Mutating a nanobody against a bacterial cupin protein

The nanobody covers a surface made mostly of loops, with a little helix and strand, on a bacterial cupin type-2 domain-containing protein. All structures and binding effects here are computed estimates that experiments would have to confirm.

Target: MDKYLITREEIDTLTGISKTHFLNDNAKRSNKSLGDLTGLTGFGFHIIEVEPGRESSEFHKHYHEDECVYVLEGEATAKIGAHSYSIKAGDFIGYRAGGQAHSIENTGDTTLKCIVVGQRLDHDVGDYPNLQKRIYRQQGLPWNLVDIAAISEPKAGKKV

Starting nanobody: QVQLVESGGGLVQAGGSLRLSCAASGRTFSNYIMGWFRQAPGKEREFVAAINYLGTVTYYADSVKGRFTISRDNAKNTVYLQMNSLKPEDTAVYYCAASQGEWYNARYKHGYDYWGQGTQVTVSS

A model of the two together, with the target as the first chain:
């Protein structure tokens, strides 16, 4: 199969894949990963659903990858850095690389439905500030999750 | 928790065909990206083909494009590799693999969480 087009009717009949974030048991969502279904590799494109009281992800930032969210249905609270914002259908959030950490909690009483787009570069670094963990992702290697307190900061290589 | 069992390997003459099967047991098969890898003696395990969980897209290594076809039957929890126009260079142990990850990692062995025990394919001159 070499699929390019997924119609609205096909999308509506897809069963979303339930995902729970590996660092946050409350970060539960259903994903329709349209990018994956059509073979995209440069960025992810997901329609997600988040039930009331659940979160879309653990609070995090990316150093190299841009991410964005467009709200299709429902209402929620977006935490960006130290600030919280009410968001609703029609709103857009651009999470630029190197920007502040962010997450979304469905603080409404209906399902939150969003488009989420994120780059998939050969290399990225992410922080989980509330957990003091860092994740390193390199194409061709497993993800490395480390406690920030355990990271050494050596200087540039010594000449002999 | 997925167990994978390959079958259909064997000895075949160059130019011949074989069809490998991989039966999956355990959790929902339809949620997994499925892949085939192979390892010849003295070489690293290499990517052969991958298919997305709904069969909507596939990847092939350049060395097998046009000769091999990956397919899946989610009702039977089975993934297939149809291998046509076989060459002696295709001789290897073929491994089935399953991934809970994303499509962009489907060409890399680290993108796969579960592996079968392998089936030998030998292509004679």

Numbering runs sequentially along each chain, without an antibody scheme. Mutations are always in the binder, whose binding loops are CDR1, CDR2 and CDR3.

1. Problem: In CDR2, Y53 rests against target I17 and L37. Is binding better after Y to A at position 53, or not? Solution: It is predicted to be worse, so the starting design stays. Alanine makes no lasting contact, and binder N52 and T56 lose hydrogen bonds to the backbone of target D36 and K3. In this setting, the ring may help seat CDR2.

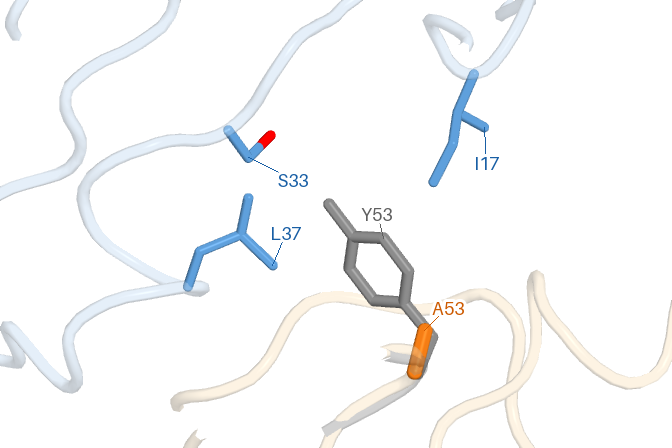
Y to A at position 53, with the old side chain gray, the new one orange, and target I17, S33 and L37 blue. These views use one predicted model apiece and draw its polar contacts as dashes; a bond that most other predictions lack is treated as absent in the text.

2. Problem: In CDR3, E102 forms a salt bridge with target R120. Could E to N at position 102 weaken the interaction? Solution: Yes, weakening is predicted, and E102 stays. Asparagine still touches target R120, but new hydrogen bonds elsewhere, to target K19 and D122, apparently cannot replace the charge pairing.

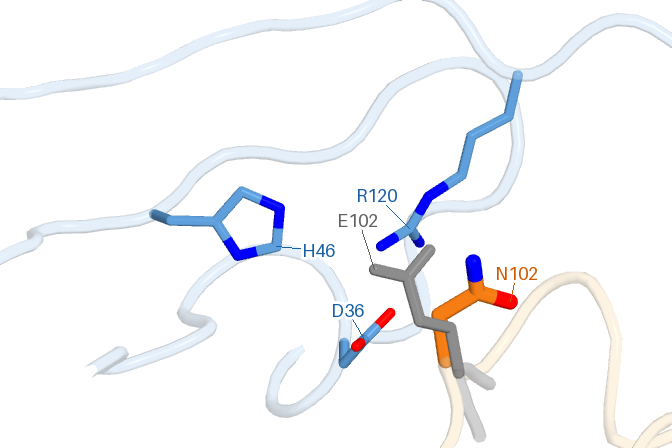
E to N at position 102, near target D36, H46 and R120.

3. Problem: This design combines N to F at position 31, N to H at 52, Y to P at 59 and Y to H at 104. Beforehand, N31 touches target I17, N52 hydrogen-bonds to target D36's backbone, Y59 grazes target G39 and T41, and Y104 lies against target T41 and R120. True or false: these mutations make a weaker binder. Solution: True, it is predicted to be far weaker and is dropped. No reliable binding arrangement emerges, and no single mutation can be blamed.

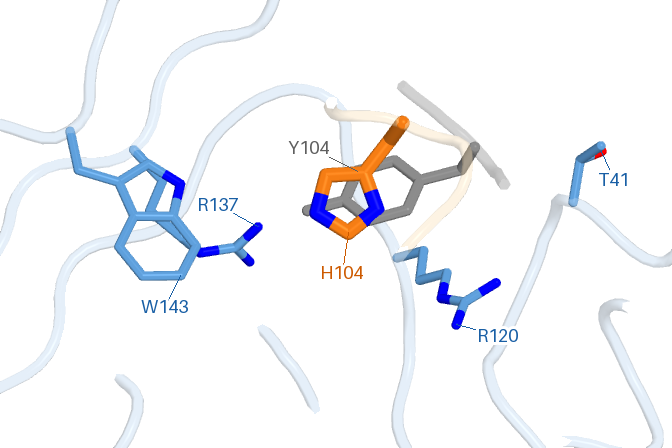
Y to H at position 104, with target T41, R120, R137 and W143.

4. Problem: In CDR3, G111 has no consistent target contact. Does the variant with G to S at position 111 hold on more tightly? Solution: Seemingly yes, by prediction, and it becomes the best design so far. Serine makes no steady contact either, but binder Y108 now meets target G140. Replacing flexible glycine may steady the loop.

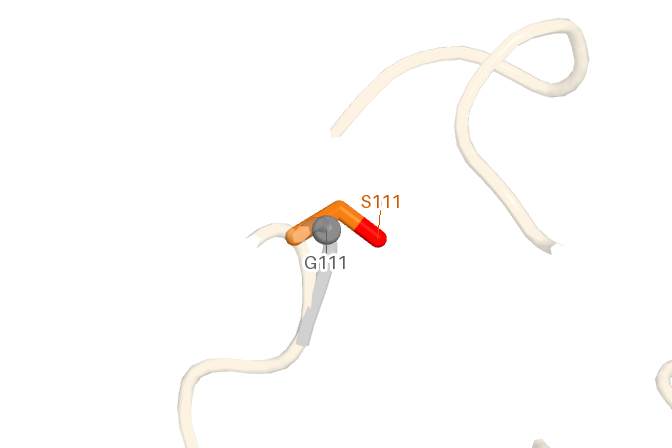
G to S at position 111, with no target residue close enough to draw.

5. Problem: The mutations are N to D at position 31, T to N at 56, T to S at 58 and Y to R at 59. N31 touches target I17, T56 hydrogen-bonds to the backbone of target K3 and L37, and T58 and Y59 brush target M1 and T41 respectively. Would you expect a destabilised complex? Solution: Yes, the modelled complex is destabilised, and none is kept. N56 retains the bond to target L37 but loses target K3, while D31 only skims target I17. Either loss could contribute.

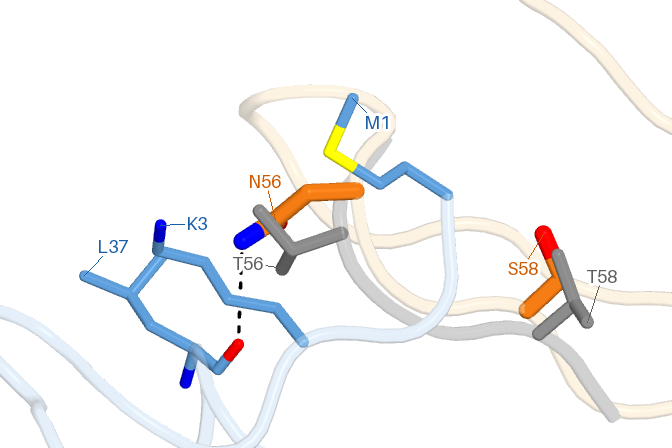
T to N at position 56 and T to S at 58, near target M1, K3 and L37.

6. Problem: In CDR2, V57 sits against target T38 and G39. Which direction does binding move with V to S at position 57? Solution: Downward in the prediction, so V57 stays. Serine hydrogen-bonds to the backbone of target L37 and G39, but binder T56 and W103 lose their bonds to target K3 and D36. Satisfying the hydroxyl may displace those neighbours.

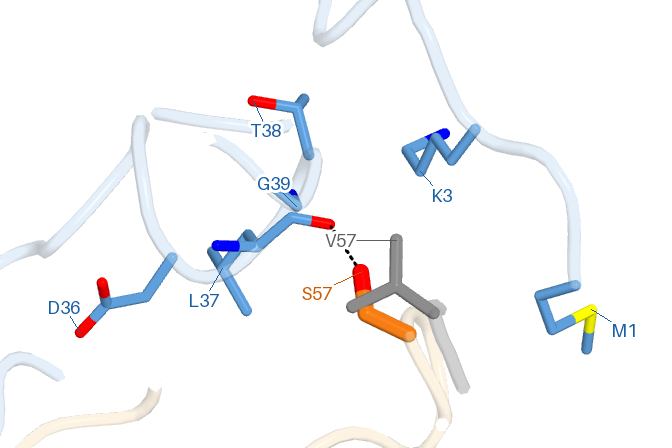
V to S at position 57, with target K3 and D36 through G39.

7. Problem: In CDR2, N52 hydrogen-bonds to target D36's backbone. Is binding better after N to Y at position 52, or not? Solution: Predicted binding is far worse, and N52 stays. The variant cannot be placed with confidence. A bulky ring probably does not fit where the small amide reaches the backbone.

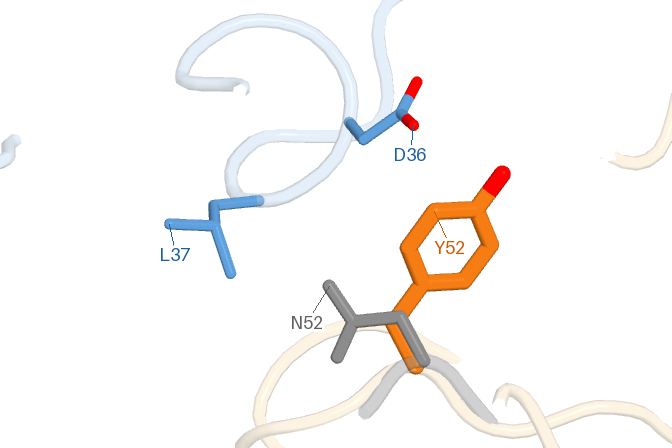
N to Y at position 52, laid onto the earlier design's pose beside target D36 and L37.

8. Problem: In CDR3, H110 leans on target L141 and P142. Could H to V at position 110 weaken the interaction? Solution: Unlikely; predicted binding stays similar, and H110 is retained. Valine covers the same residues plus target G140, suggesting that this nonpolar patch does not require a ring.

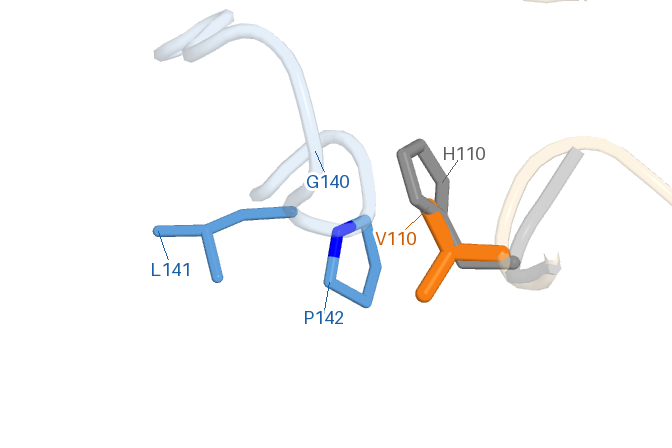
H to V at position 110, beside target G140, L141 and P142.

9. Problem: This design has Y to M at position 53, V to P at 57, Y to E at 104 and H to F at 110. Y53 contacts target I17 and L37, V57 target T38 and G39, Y104 target T41, R120 and R137, and H110 target L141 and P142. True or false: the nanobody becomes a weaker binder. Solution: True, as computed, and the design is dropped. Contacts with target I17, T38 and R137 vanish from the mutated positions, and binder T56 loses its hydrogen bonds to the target backbone. The adjacent proline may distort CDR2, though it is not tested alone.

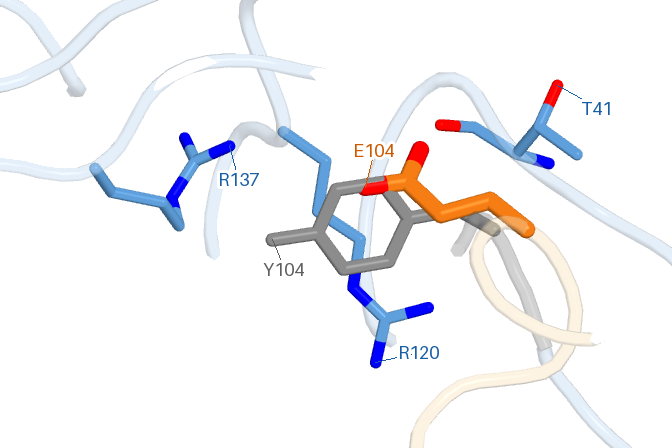
Y to E at position 104, near target T41, R120 and R137.

10. Problem: The mutations are Y to A at position 53, T to M at 56, S to T at 99 and Y to R at 104. Y53 touches target I17 and L37, T56 bonds to the backbone of target K3 and L37, S99 has no steady partner, and Y104 meets target T41, R120 and R137. Does this variant hold on more tightly? Solution: Seemingly yes; its predicted grip tightens, making it the best design so far. M56 nestles against target K3, Y4 and T38. R104 hydrogen-bonds to target Q139 and the backbone of target R120 and L121, despite R120's like charge. Binder N52 gains a bond to target L37's backbone, while A53 and T99 touch little or nothing. The gains plausibly outweigh removing Y53, which is unfavourable alone, but the credit cannot be divided.

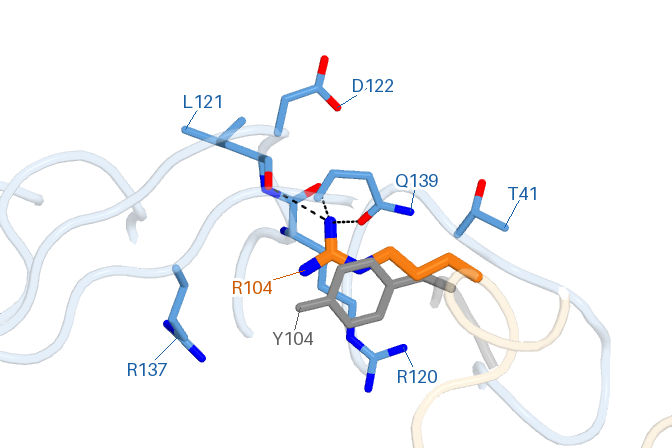
Y to R at position 104, with target T41, R120, L121 and Q139.

11. Problem: This design combines N to H at position 52, W to L at 103, Y to S at 108 and H to F at 110. N52 bonds to target D36 and L37, W103 lies on target D36 and G39, and Y108 and H110 together cover target G140 through P142. Would you expect a destabilised complex? Solution: Yes, severe destabilisation is predicted, and none is kept. No dependable placement emerges. Losing the amide at 52 or the broad tryptophan surface could be responsible.

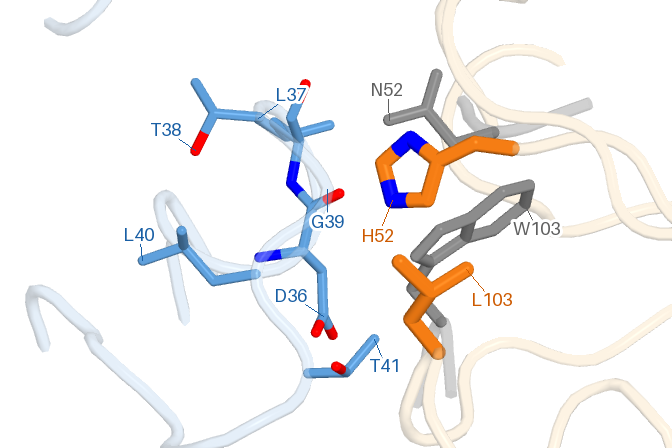
W to L at position 103 and N to H at 52, along target D36 through T41.

12. Problem: The mutations are N to R at position 31, A to S at 53, L to I at 54 and Y to S at 59. N31 contacts target I17 and L54 target L37, while A53 and Y59 graze target L37 and T41 respectively. Which direction does binding move? Solution: Sharply downward, by prediction, so the design is dropped. Local contacts change little, although binder Q100 loses target I17, and binder R104 and N105 lose hydrogen bonds to target Q139. The contacts do not clearly explain so large a fall.

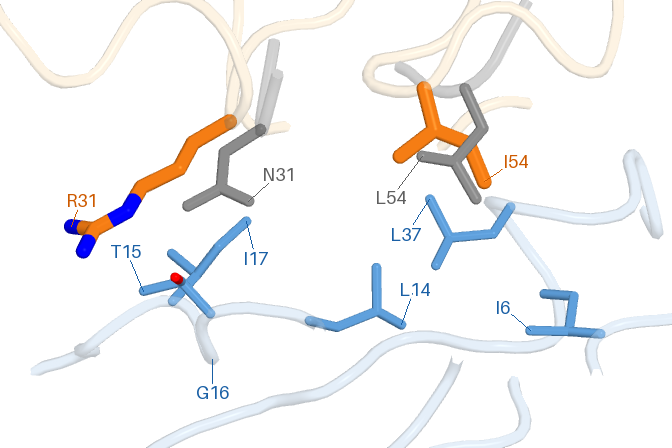
N to R at position 31 and L to I at 54, near target L14, I17 and L37.

13. Problem: This design has T to S at position 28, N to I at 52, Y to L at 59 and E to D at 102. T28 and Y59 skim target T15 and T41 respectively, N52 bonds to target D36 and L37, and E102 pairs with target R120. Is binding better, or not? Solution: It is computed to be far worse, and none is kept. The binding arrangement is uncertain. Isoleucine's side chain cannot form hydrogen bonds, which makes position 52 a plausible contributor.

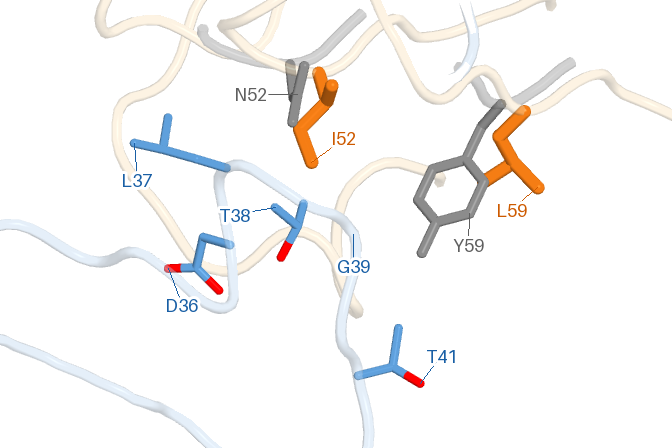
N to I at position 52 and Y to L at 59, with target D36, L37 and T41.

14. Problem: In CDR2, G55 makes no lasting target contact. Could G to R at position 55 weaken the interaction? Solution: Yes, it is expected to, so G55 stays. Arginine finds no steady partner, though binder L54 gains contact with target L14. The contacts offer no explanation; perhaps the loop needs glycine's backbone freedom.

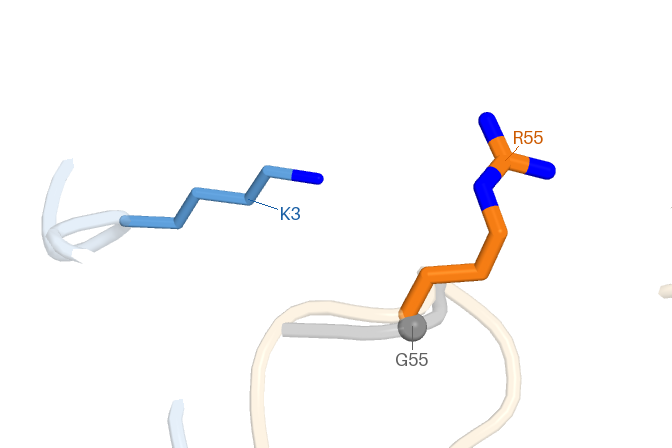
G to R at position 55, near target K3.

15. Problem: The mutations are T to G at position 28, N to I at 31, A to K at 53 and R to H at 104. T28 and A53 brush target T15 and L37 respectively, N31 touches target I17, and R104 bonds to target R120, L121 and Q139. True or false: these make a weaker binder. Solution: True, far weaker in the prediction, and the design is dropped. No trustworthy complex emerges. Histidine may lack arginine's reach, but the other mutations could matter too.

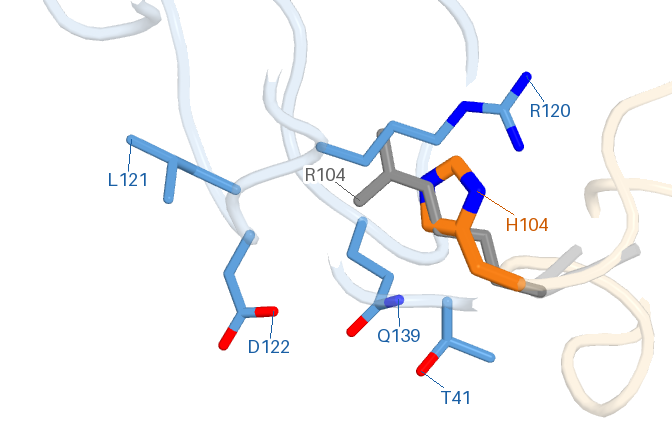
R to H at position 104, with target T41, R120, L121 and Q139.

16. Problem: In CDR1, N31 rests on target I17. Does the variant with N to S at position 31 hold on more tightly? Solution: Seemingly not; its predicted grip stays similar, and N31 is retained. Serine keeps the contact, so either small polar residue appears adequate.

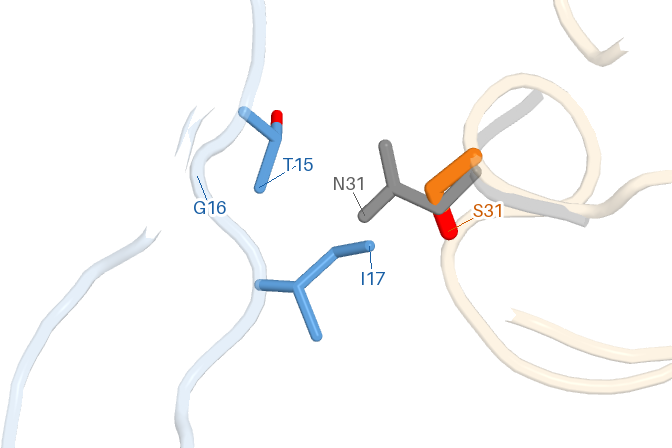
N to S at position 31, beside target T15, G16 and I17.

Design 10 is the best overall, with a confidently modelled interface and far better predicted binding than the start. It carries Y to A at position 53, T to M at 56, S to T at 99, Y to R at 104 and G to S at 111.

Final nanobody: QVQLVESGGGLVQAGGSLRLSCAASGRTFSNYIMGWFRQAPGKEREFVAAINALGMVTYYADSVKGRFTISRDNAKNTVYLQMNSLKPEDTAVYYCAATQGEWRNARYKHSYDYWGQGTQVTVSS

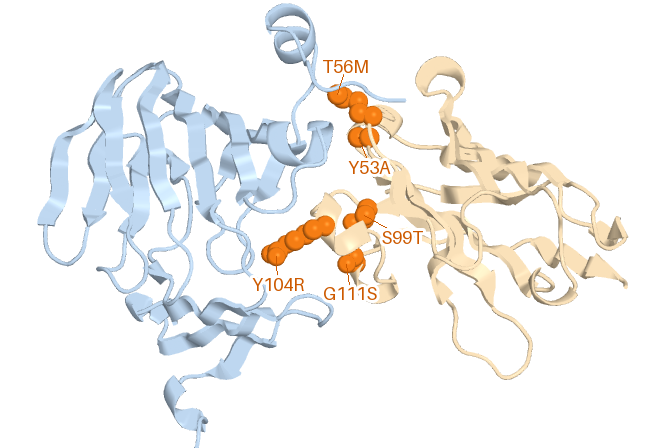
The whole final complex, with the target pale blue, the binder pale orange, and side chains that differ from the start as orange spheres.

Around target D36 through G39, the predictions favour a small amide at binder position 52 to bond with the backbone, surrounded by nonpolar L54, M56, V57 and W103. Near target R120 and Q139, they favour an acidic residue at binder 102 and, within the combination tested, a long hydrogen-bond donor such as arginine at 104. Serine is preferred to glycine at binder 111, while 31 accepts asparagine or serine and 110 accepts histidine or valine.

The predictions argue against serine at binder 57, arginine at 55 and neutral asparagine at 102. Above all, they favour keeping binder N52: every design that replaces it fares far worse, although only tyrosine is tested alone.